The starting design was a nanobody of 113 residues, set against a BolA family transcriptional regulator from Pseudomonadota.

Target: MNNDKLISEVKELLSKRFNTTRIEIIDDSENHVGHSGNSGGAHLNLEIVSVDFEGLSRVERHKFIYKCLDGFIPVKIHALKVLALSPSEL

Starting nanobody: DVQLQASGGGSVQAGGSLRLSCVASQNITLFNQMGWYRQVPGSQRERVALIIGDLSMYAGSVEGRFTISRDNAKNSIYLQMNNLKPEDSAVYYCRAYRGRFYWGQGTQVTVSS

Computed backbone of the complex, before any changes:
Amino acid sequence: MNNDKLISEVKELLSKRFNTTRIEIIDDSENHVGHSGNSGGAHLNLEIVSVDFEGLSRVERHKFIYKCLDGFIPVKIHALKVLALSPSEL
Amino acid sequence: DVQLQASGGGSVQAGGSLRLSCVASQNITLFNQMGWYRQVPGSQRERVALIIGDLSMYAGSVEGRFTISRDNAKNSIYLQMNNLKPEDSAVYYCRAYRGRFYWGQGTQVTVSS
């Protein structure tokens, strides 16, 4: 659980920048330890639901999320998988 | 209900600049998305720029040349268009989202070589 503070910071930032109804982050870093040999950054799976994503393509949603997290990627977050949904898609 | 009024279009030579304005009838902090779209006859409207809060994004064809901005005090968004090209000629529309999509009237931009 050594990434708990990072995950809390990421959730807080996403909540400030987007009107979200759900944010779920799963730390997948243990499945990638030793694969690169030198990576210290986290591997995170993000699920986010936001009304701000209505009418946006998957690529557009990913771009906004990566812009929001540009202070974390690629150093603190080495890899990020994103599932970005609008409320109308649930 | 919500009204959006776009202005600032006109004719300009290639390499020139124009600034579009879109004034909303309601406080623009209430909208989840605002943006600029453009359309040439016979084509669908294409997204040019989006703003969500303080984050912005652009179509690849205009990246580095166009800048979207927001002035909450004036209930307005803007599109600064620099280094204009003939292929930027189109009718430009602003759009906002709050529960549904709202469109402004178009403003014509014509760029001659």

Residues are numbered sequentially along each chain, without an antibody numbering scheme. Every structure and every effect on binding described here was computed, and none was measured.

The nanobody's CDR2 lay across a hydrophobic patch: L50, I52, L55 and M57 all touched target F64, with I52 and L55 also reaching target F18. Binder R47 and D54 formed salt bridges with target E60 and R17, respectively. From CDR1, N32 and Q33 hydrogen-bonded to the target loop around D52, while Y97 of CDR3 rested on target E54. This design was the first incumbent, the best so far, on which each mutant was built and against which it was judged.

The first mutant, N32→D/L50→F, was predicted to be very harmful. Binder N32 had hydrogen-bonded to target D52, and L50 had rested on target F64; the mutant had no reliable placement. An aspartate would face a like charge, and a phenylalanine might crowd the patch, but the two effects could not be separated.

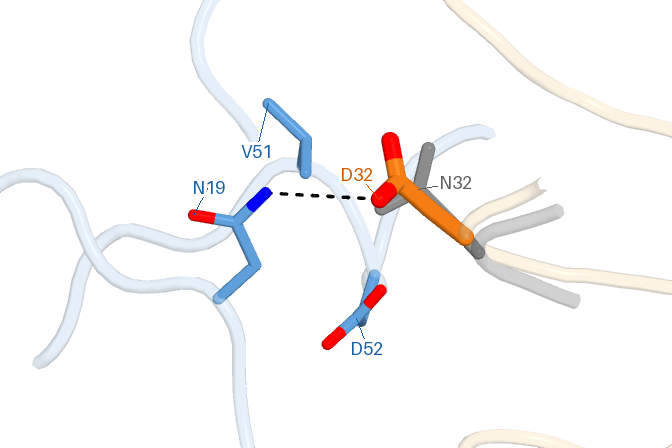
N32→D near target N19, V51 and D52, with the old side chain gray, the new one orange and target residues blue. Dashes in these pictures mark polar contacts in a single prediction; the text follows the consensus of the predictions, so the two can differ.

On its own, I52→R was predicted to be severely damaging. The isoleucine had nestled against target F18, D52 and F64, and with arginine the binding mode became uncertain. A salt bridge to target D52 might seem available, but a long, charged side chain probably suited the neighboring aromatic rings poorly.

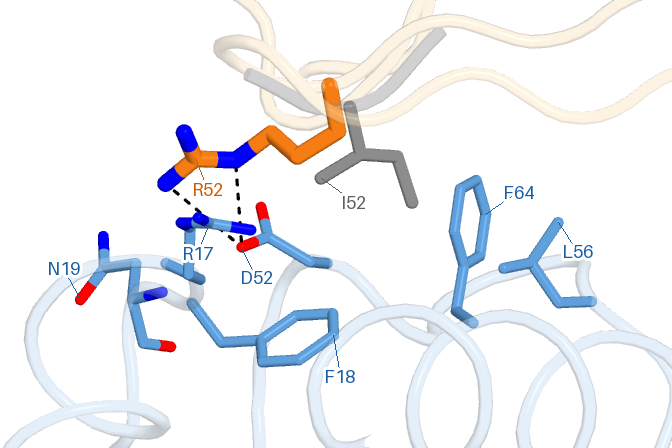
I52→R among target R17, F18, D52 and F64.

N32→V/I52→H/D54→K was predicted to be strongly harmful, and gave no dependable complex. Valine could not make the side-chain hydrogen bond to target D52, histidine brought polarity to the hydrophobic patch, and lysine put a positive charge where the partner of target R17 had been. Any of these could have contributed.

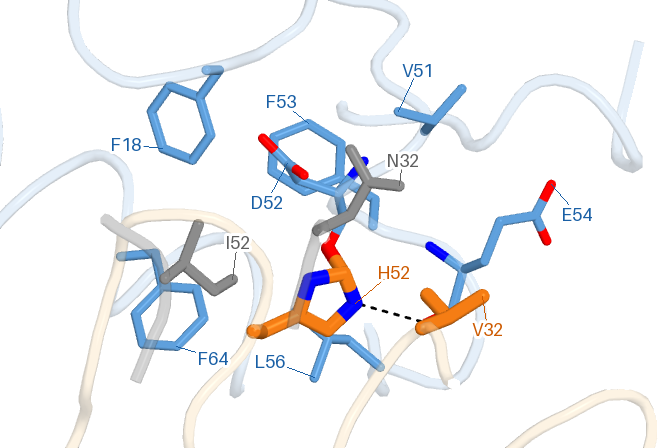
I52→H and N32→V with target F18, V51, D52 and F64.

For Q33→Y/L55→F, the prediction was heavy damage. Binder Q33 had hydrogen-bonded to the backbone of target D52 and E54, while L55 had fitted among target F18, F64, K67 and C68. The mutant could not be placed with confidence, perhaps because one or both rings were too bulky.

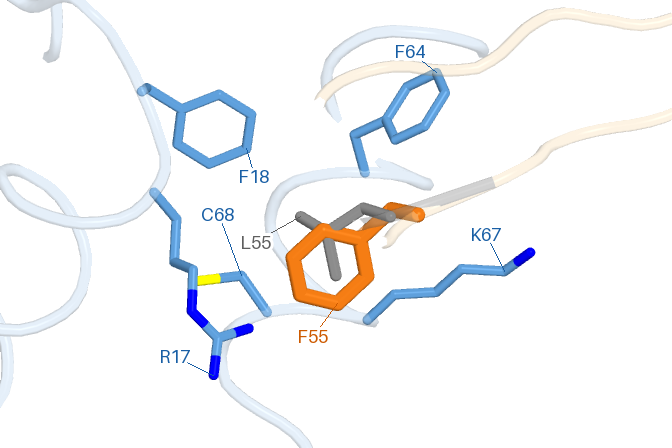
L55→F beside target F18, F64, K67 and C68.

The single replacement L55→N was predicted to be very harmful, leaving the docking unresolved. Asparagine is close to leucine in size but polar, which suggested that the site formed by target F18, F64 and C68 needed a hydrocarbon surface.

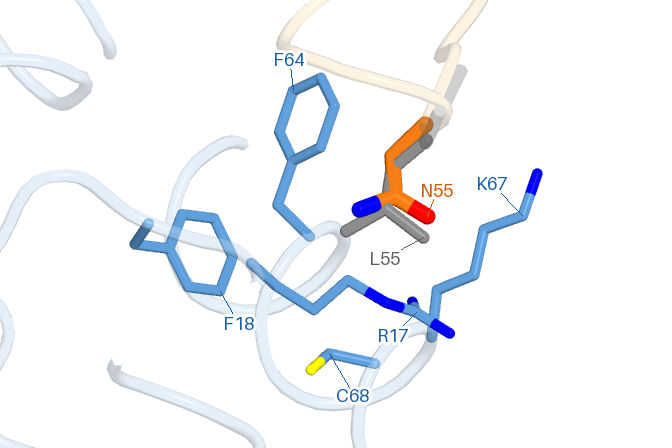
L55→N facing target F18, F64, K67 and C68.

I52→M was predicted to be harmful. Methionine kept a nonpolar side chain for target F18 and F64, yet no trustworthy pose emerged. Hydrophobicity alone was apparently insufficient, and the compact, β-branched shape of isoleucine may have mattered too.

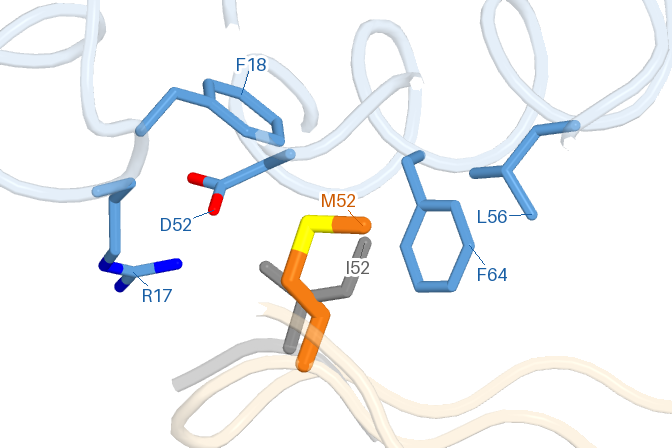
I52→M next to target F18, D52 and F64.

The pair Q33→L/L55→N was predicted to be highly damaging, with no settled position on the target. Leucine lacked the amide with which Q33 could bond to the target backbone. Because L55→N had already done great harm alone, however, little could be learned about binder position 33.

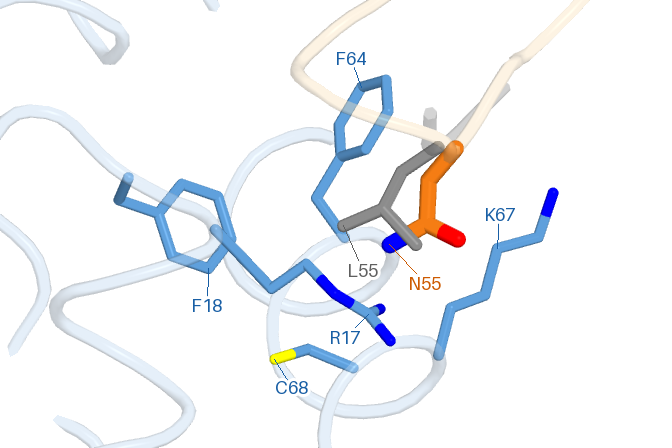
L55→N amid target R17, F18, F64, K67 and C68.

I52→L/Y97→S/F101→Y was predicted to be very damaging, and its orientation was unclear. Leucine moved the branch point of the side chain facing target F18 and F64. Serine removed the ring lying on target E54, and tyrosine added a hydroxyl to binder F101, which had only grazed target E54 and G55. The loss could not be assigned to one replacement.

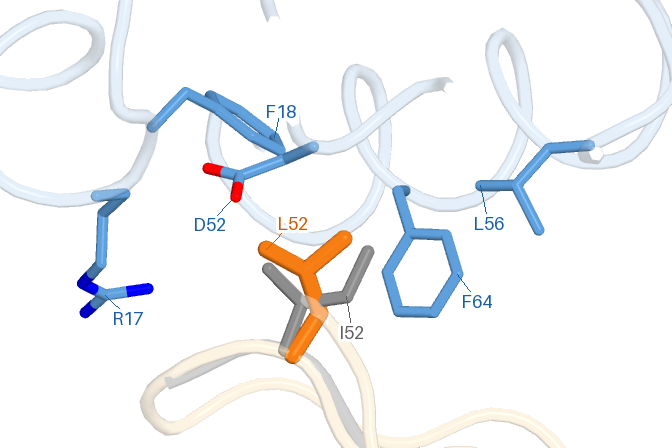
I52→L with target F18, D52, L56 and F64.

G53→R/R95→N/G99→R was predicted to be helpful, and became the incumbent. Binder G53 had made no lasting contact, whereas R53 lay against target R17. Arginines can stack despite their like charges, and the adjacent binder D54 may have offset the repulsion. Binder positions 95 and 99 had no persistent contact before or after. Meanwhile, target L56 gained contact with binder L50 and lost it with Q33. The new arginine contact was a plausible contributor, but it was not tested alone.

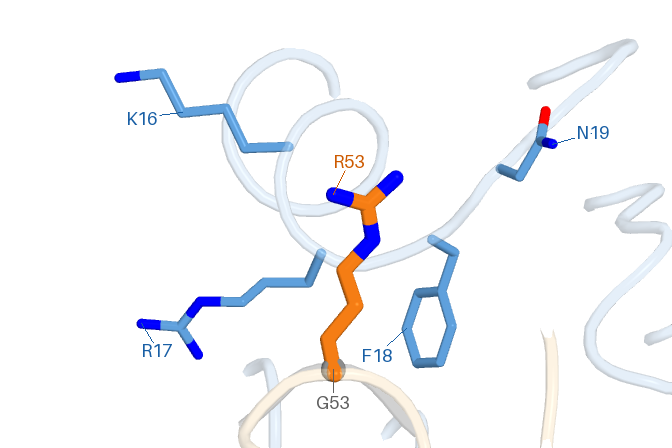
G53→R alongside target K16, R17, F18 and N19.

Built on this incumbent, L50→F/I52→Y was predicted to be severely harmful. Binder L50 had been touching target L56 and F64, and I52 had been touching target F18, D52 and F64. Two aromatic rings probably overfilled that space, and no convincing complex was obtained.

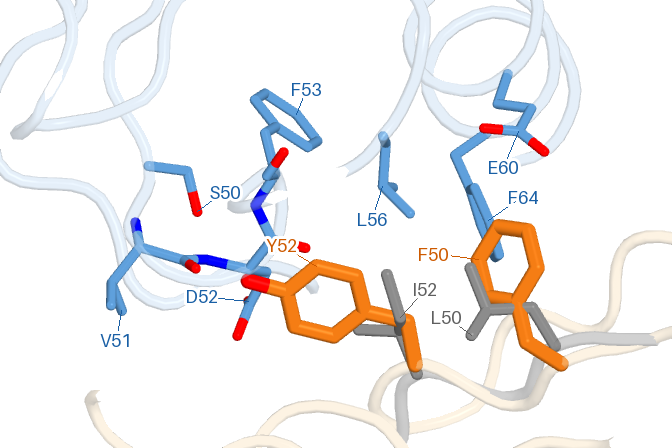
I52→Y and L50→F, laid onto the earlier design's pose, with target D52, L56, E60 and F64.

Q33→N/I51→V was predicted to be advantageous, and both replacements were carried forward. The shorter N33 kept the hydrogen bonds to the backbone of target D52 and E54 but gave up packing against D52. Binder position 51 had no regular target contact with either side chain. Binder N32 gained packing against target V51, as did binder F101 against target G55. A shorter amide may have let the loops settle closer, although an indirect effect of the valine was also possible.

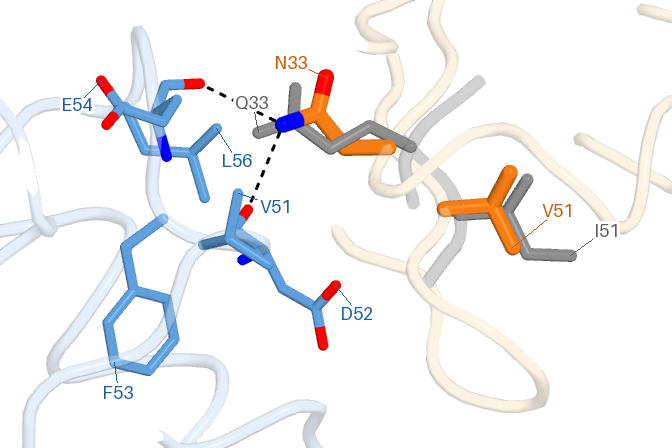
Q33→N and I51→V with target V51, D52, F53, E54 and L56.

Great harm was predicted for L50→R/Y97→K/F101→S. Binder L50 had lain against target L56, E60 and F64, while Y97 and F101 had covered the target's E54–G55 stretch. The new positive charges might have paired with target E60 and E54, but the mutant found no secure pose, possibly because so much nonpolar surface was removed.

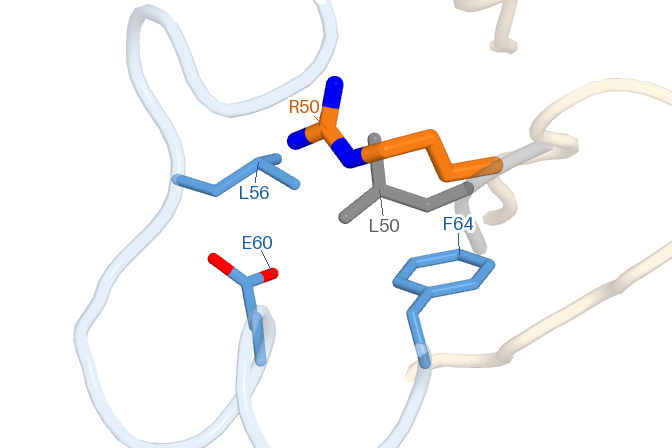
L50→R near target L56, E60 and F64.

L55→E/Y97→F/F101→Y was predicted to be strongly damaging, and could not be docked reliably. The CDR3 replacements merely removed one hydroxyl and added another near target E54. Glutamate, however, put a charge where leucine had met target F18, F64 and C68. Given the earlier asparagine result, it was the likeliest cause.

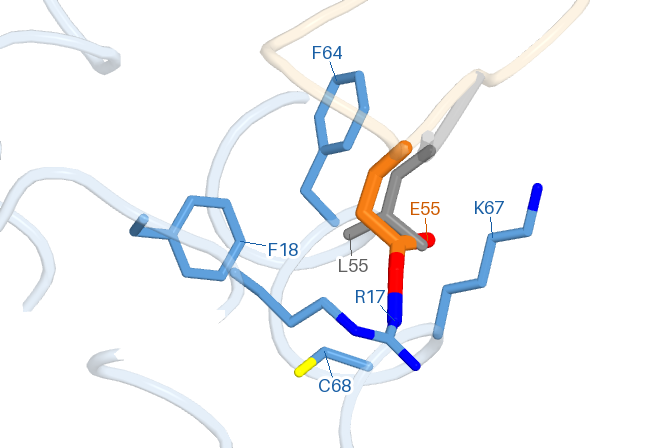
L55→E against target F18, F64, K67 and C68.

The combination I52→L/D54→S/Y97→F was predicted to be very harmful, with the binding mode left in doubt. It reshaped the side chain against target F18 and F64, removed the charge that paired with target R17, and took the hydroxyl off the ring on target E54. Either of the first two seemed a reasonable explanation.

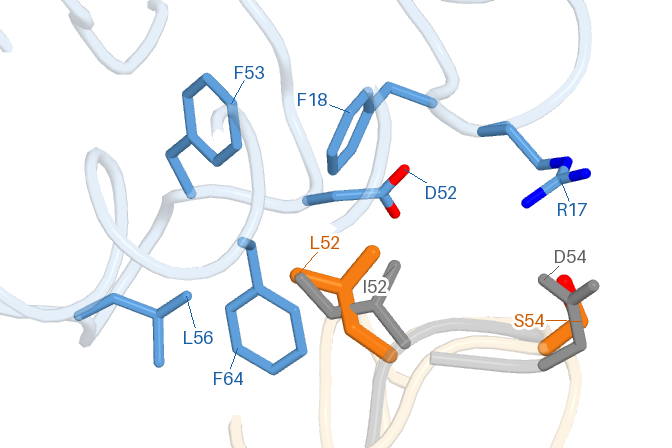
I52→L and D54→S with target R17, F18, D52 and F64.

S56→G was predicted to be harmful. The hydrogen bond from this residue's backbone to target K67 survived, but contacts shifted elsewhere. Binder N32 traded its hydrogen bond to target D52 for one to the backbone of target V51, and came against target E54; binder Y97 reached target G55. Binder R47 lost its bond to the backbone of target G55, and binder L55 left target F18. Glycine may have loosened CDR2 enough to let the interface slip.

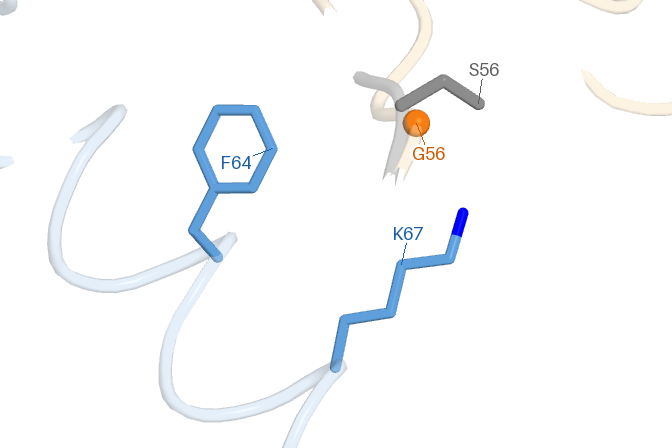
S56→G beside target F64 and K67.

I52→F/R53→Y/F101→Q was predicted to be highly damaging, and yielded no credible placement. It enlarged the side chain meeting target F18 and F64, exchanged the arginine lying on target R17, and removed the ring over target E54 and G55. The outcome fitted a strict shape requirement at binder position 52 without isolating it.

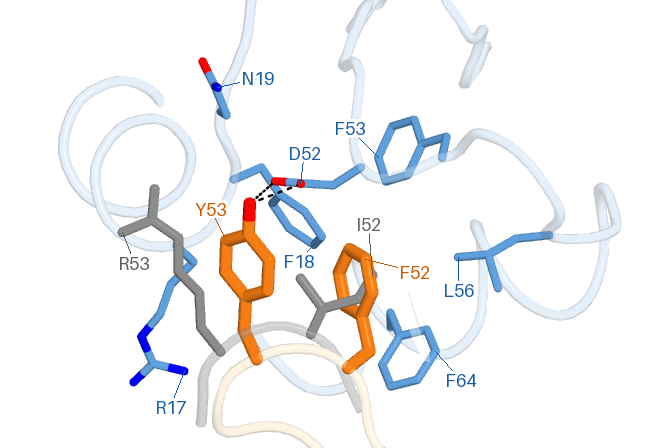
I52→F and R53→Y among target R17, F18, D52 and F64.

With N32→A/S56→L, the predicted harm was large and the pose indeterminate. Alanine could not reproduce the hydrogen bond to target D52 and offered less surface to target V51. Leucine could still have bonded to target K67 through its backbone, but it may have disturbed the local shape of CDR2.

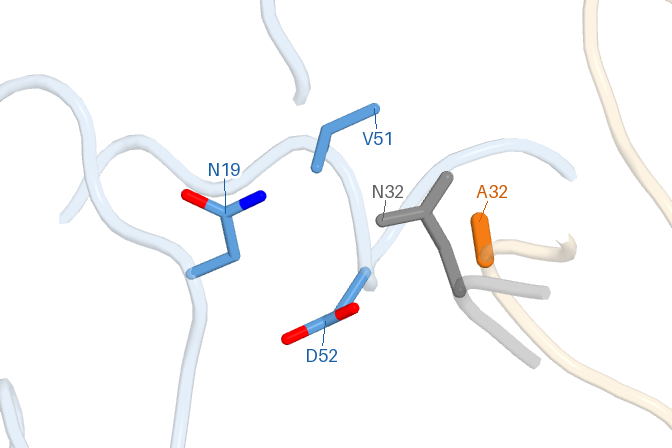
N32→A facing target N19, V51 and D52.

M57→I was predicted to be helpful, and the mutant took over as incumbent. Isoleucine lay against target E60, K63 and F64, just as methionine had, and the backbone of neighboring binder Y58 gained a hydrogen bond to target K63. The stiffer, β-branched side chain may have steadied this segment against the target helix.

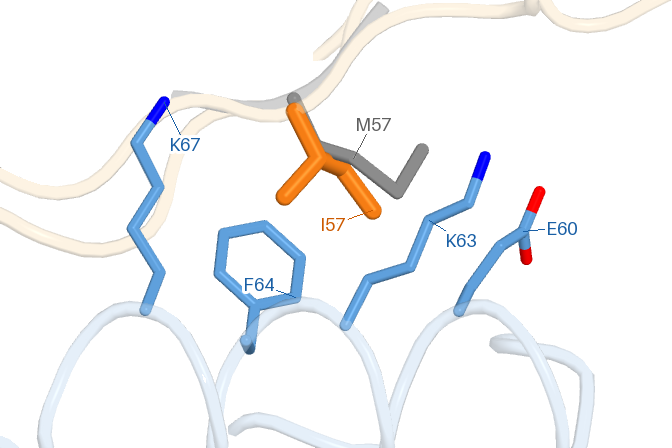
M57→I with target E60, K63, F64 and K67.

Y97→F was predicted to be harmless but no better, so the incumbent kept its tyrosine. Both rings rested on target E54, suggesting that the hydroxyl added little. It also suggested that the earlier mutants containing Y97→F had suffered from their other replacements.

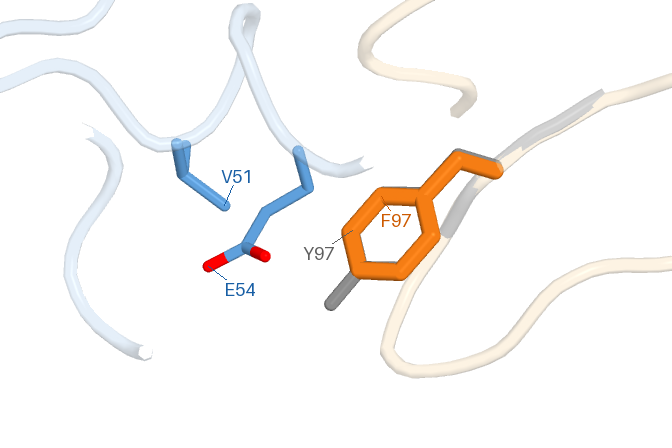
Y97→F next to target V51 and E54.

The best design overall carried Q33→N/I51→V/G53→R/M57→I/R95→N/G99→R. It was predicted to be far better than the start, and its interface was modelled with confidence.

Final nanobody: DVQLQASGGGSVQAGGSLRLSCVASQNITLFNNMGWYRQVPGSQRERVALVIRDLSIYAGSVEGRFTISRDNAKNSIYLQMNNLKPEDSAVYYCNAYRRRFYWGQGTQVTVSS

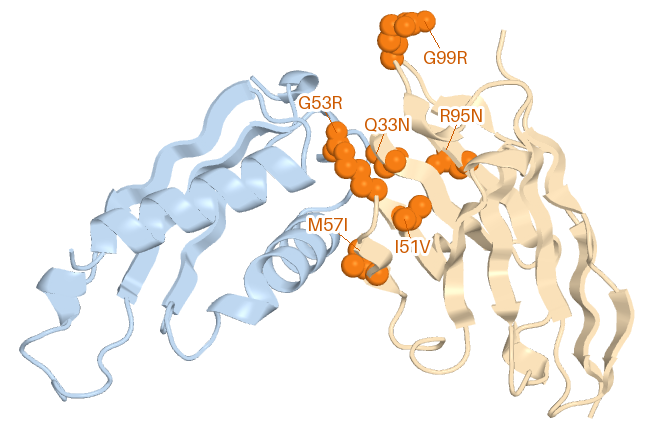
The whole final complex, with the target pale blue, the binder pale orange and side chains that differ from the start as orange spheres.

Against this target, the predictions favored closely fitted aliphatic side chains on the patch around target F18, L56 and F64, supplied by binder L50, I52, L55 and I57. Binder position 52 looked especially strict, since even methionine was damaging, and position 55 appeared to need a nonpolar side chain. At position 57, isoleucine was preferred to methionine.

Around that core, the favored design used small amides, N32 and N33, to bond to target D52 and the nearby backbone. Binder R47 and D54 supplied opposite charges to target E60 and R17, with binder R53 also lying against R17. The backbones of binder S56 and Y58 bonded to target K67 and K63, and either tyrosine or phenylalanine at binder position 97 covered target E54. The predictions argued against a charge at binder position 52, a polar residue at 55 and glycine at 56. Aromatic rings at binder positions 50, 52 and 55, and the loss of N32 or D54, also looked best avoided, though these were tested only alongside other replacements.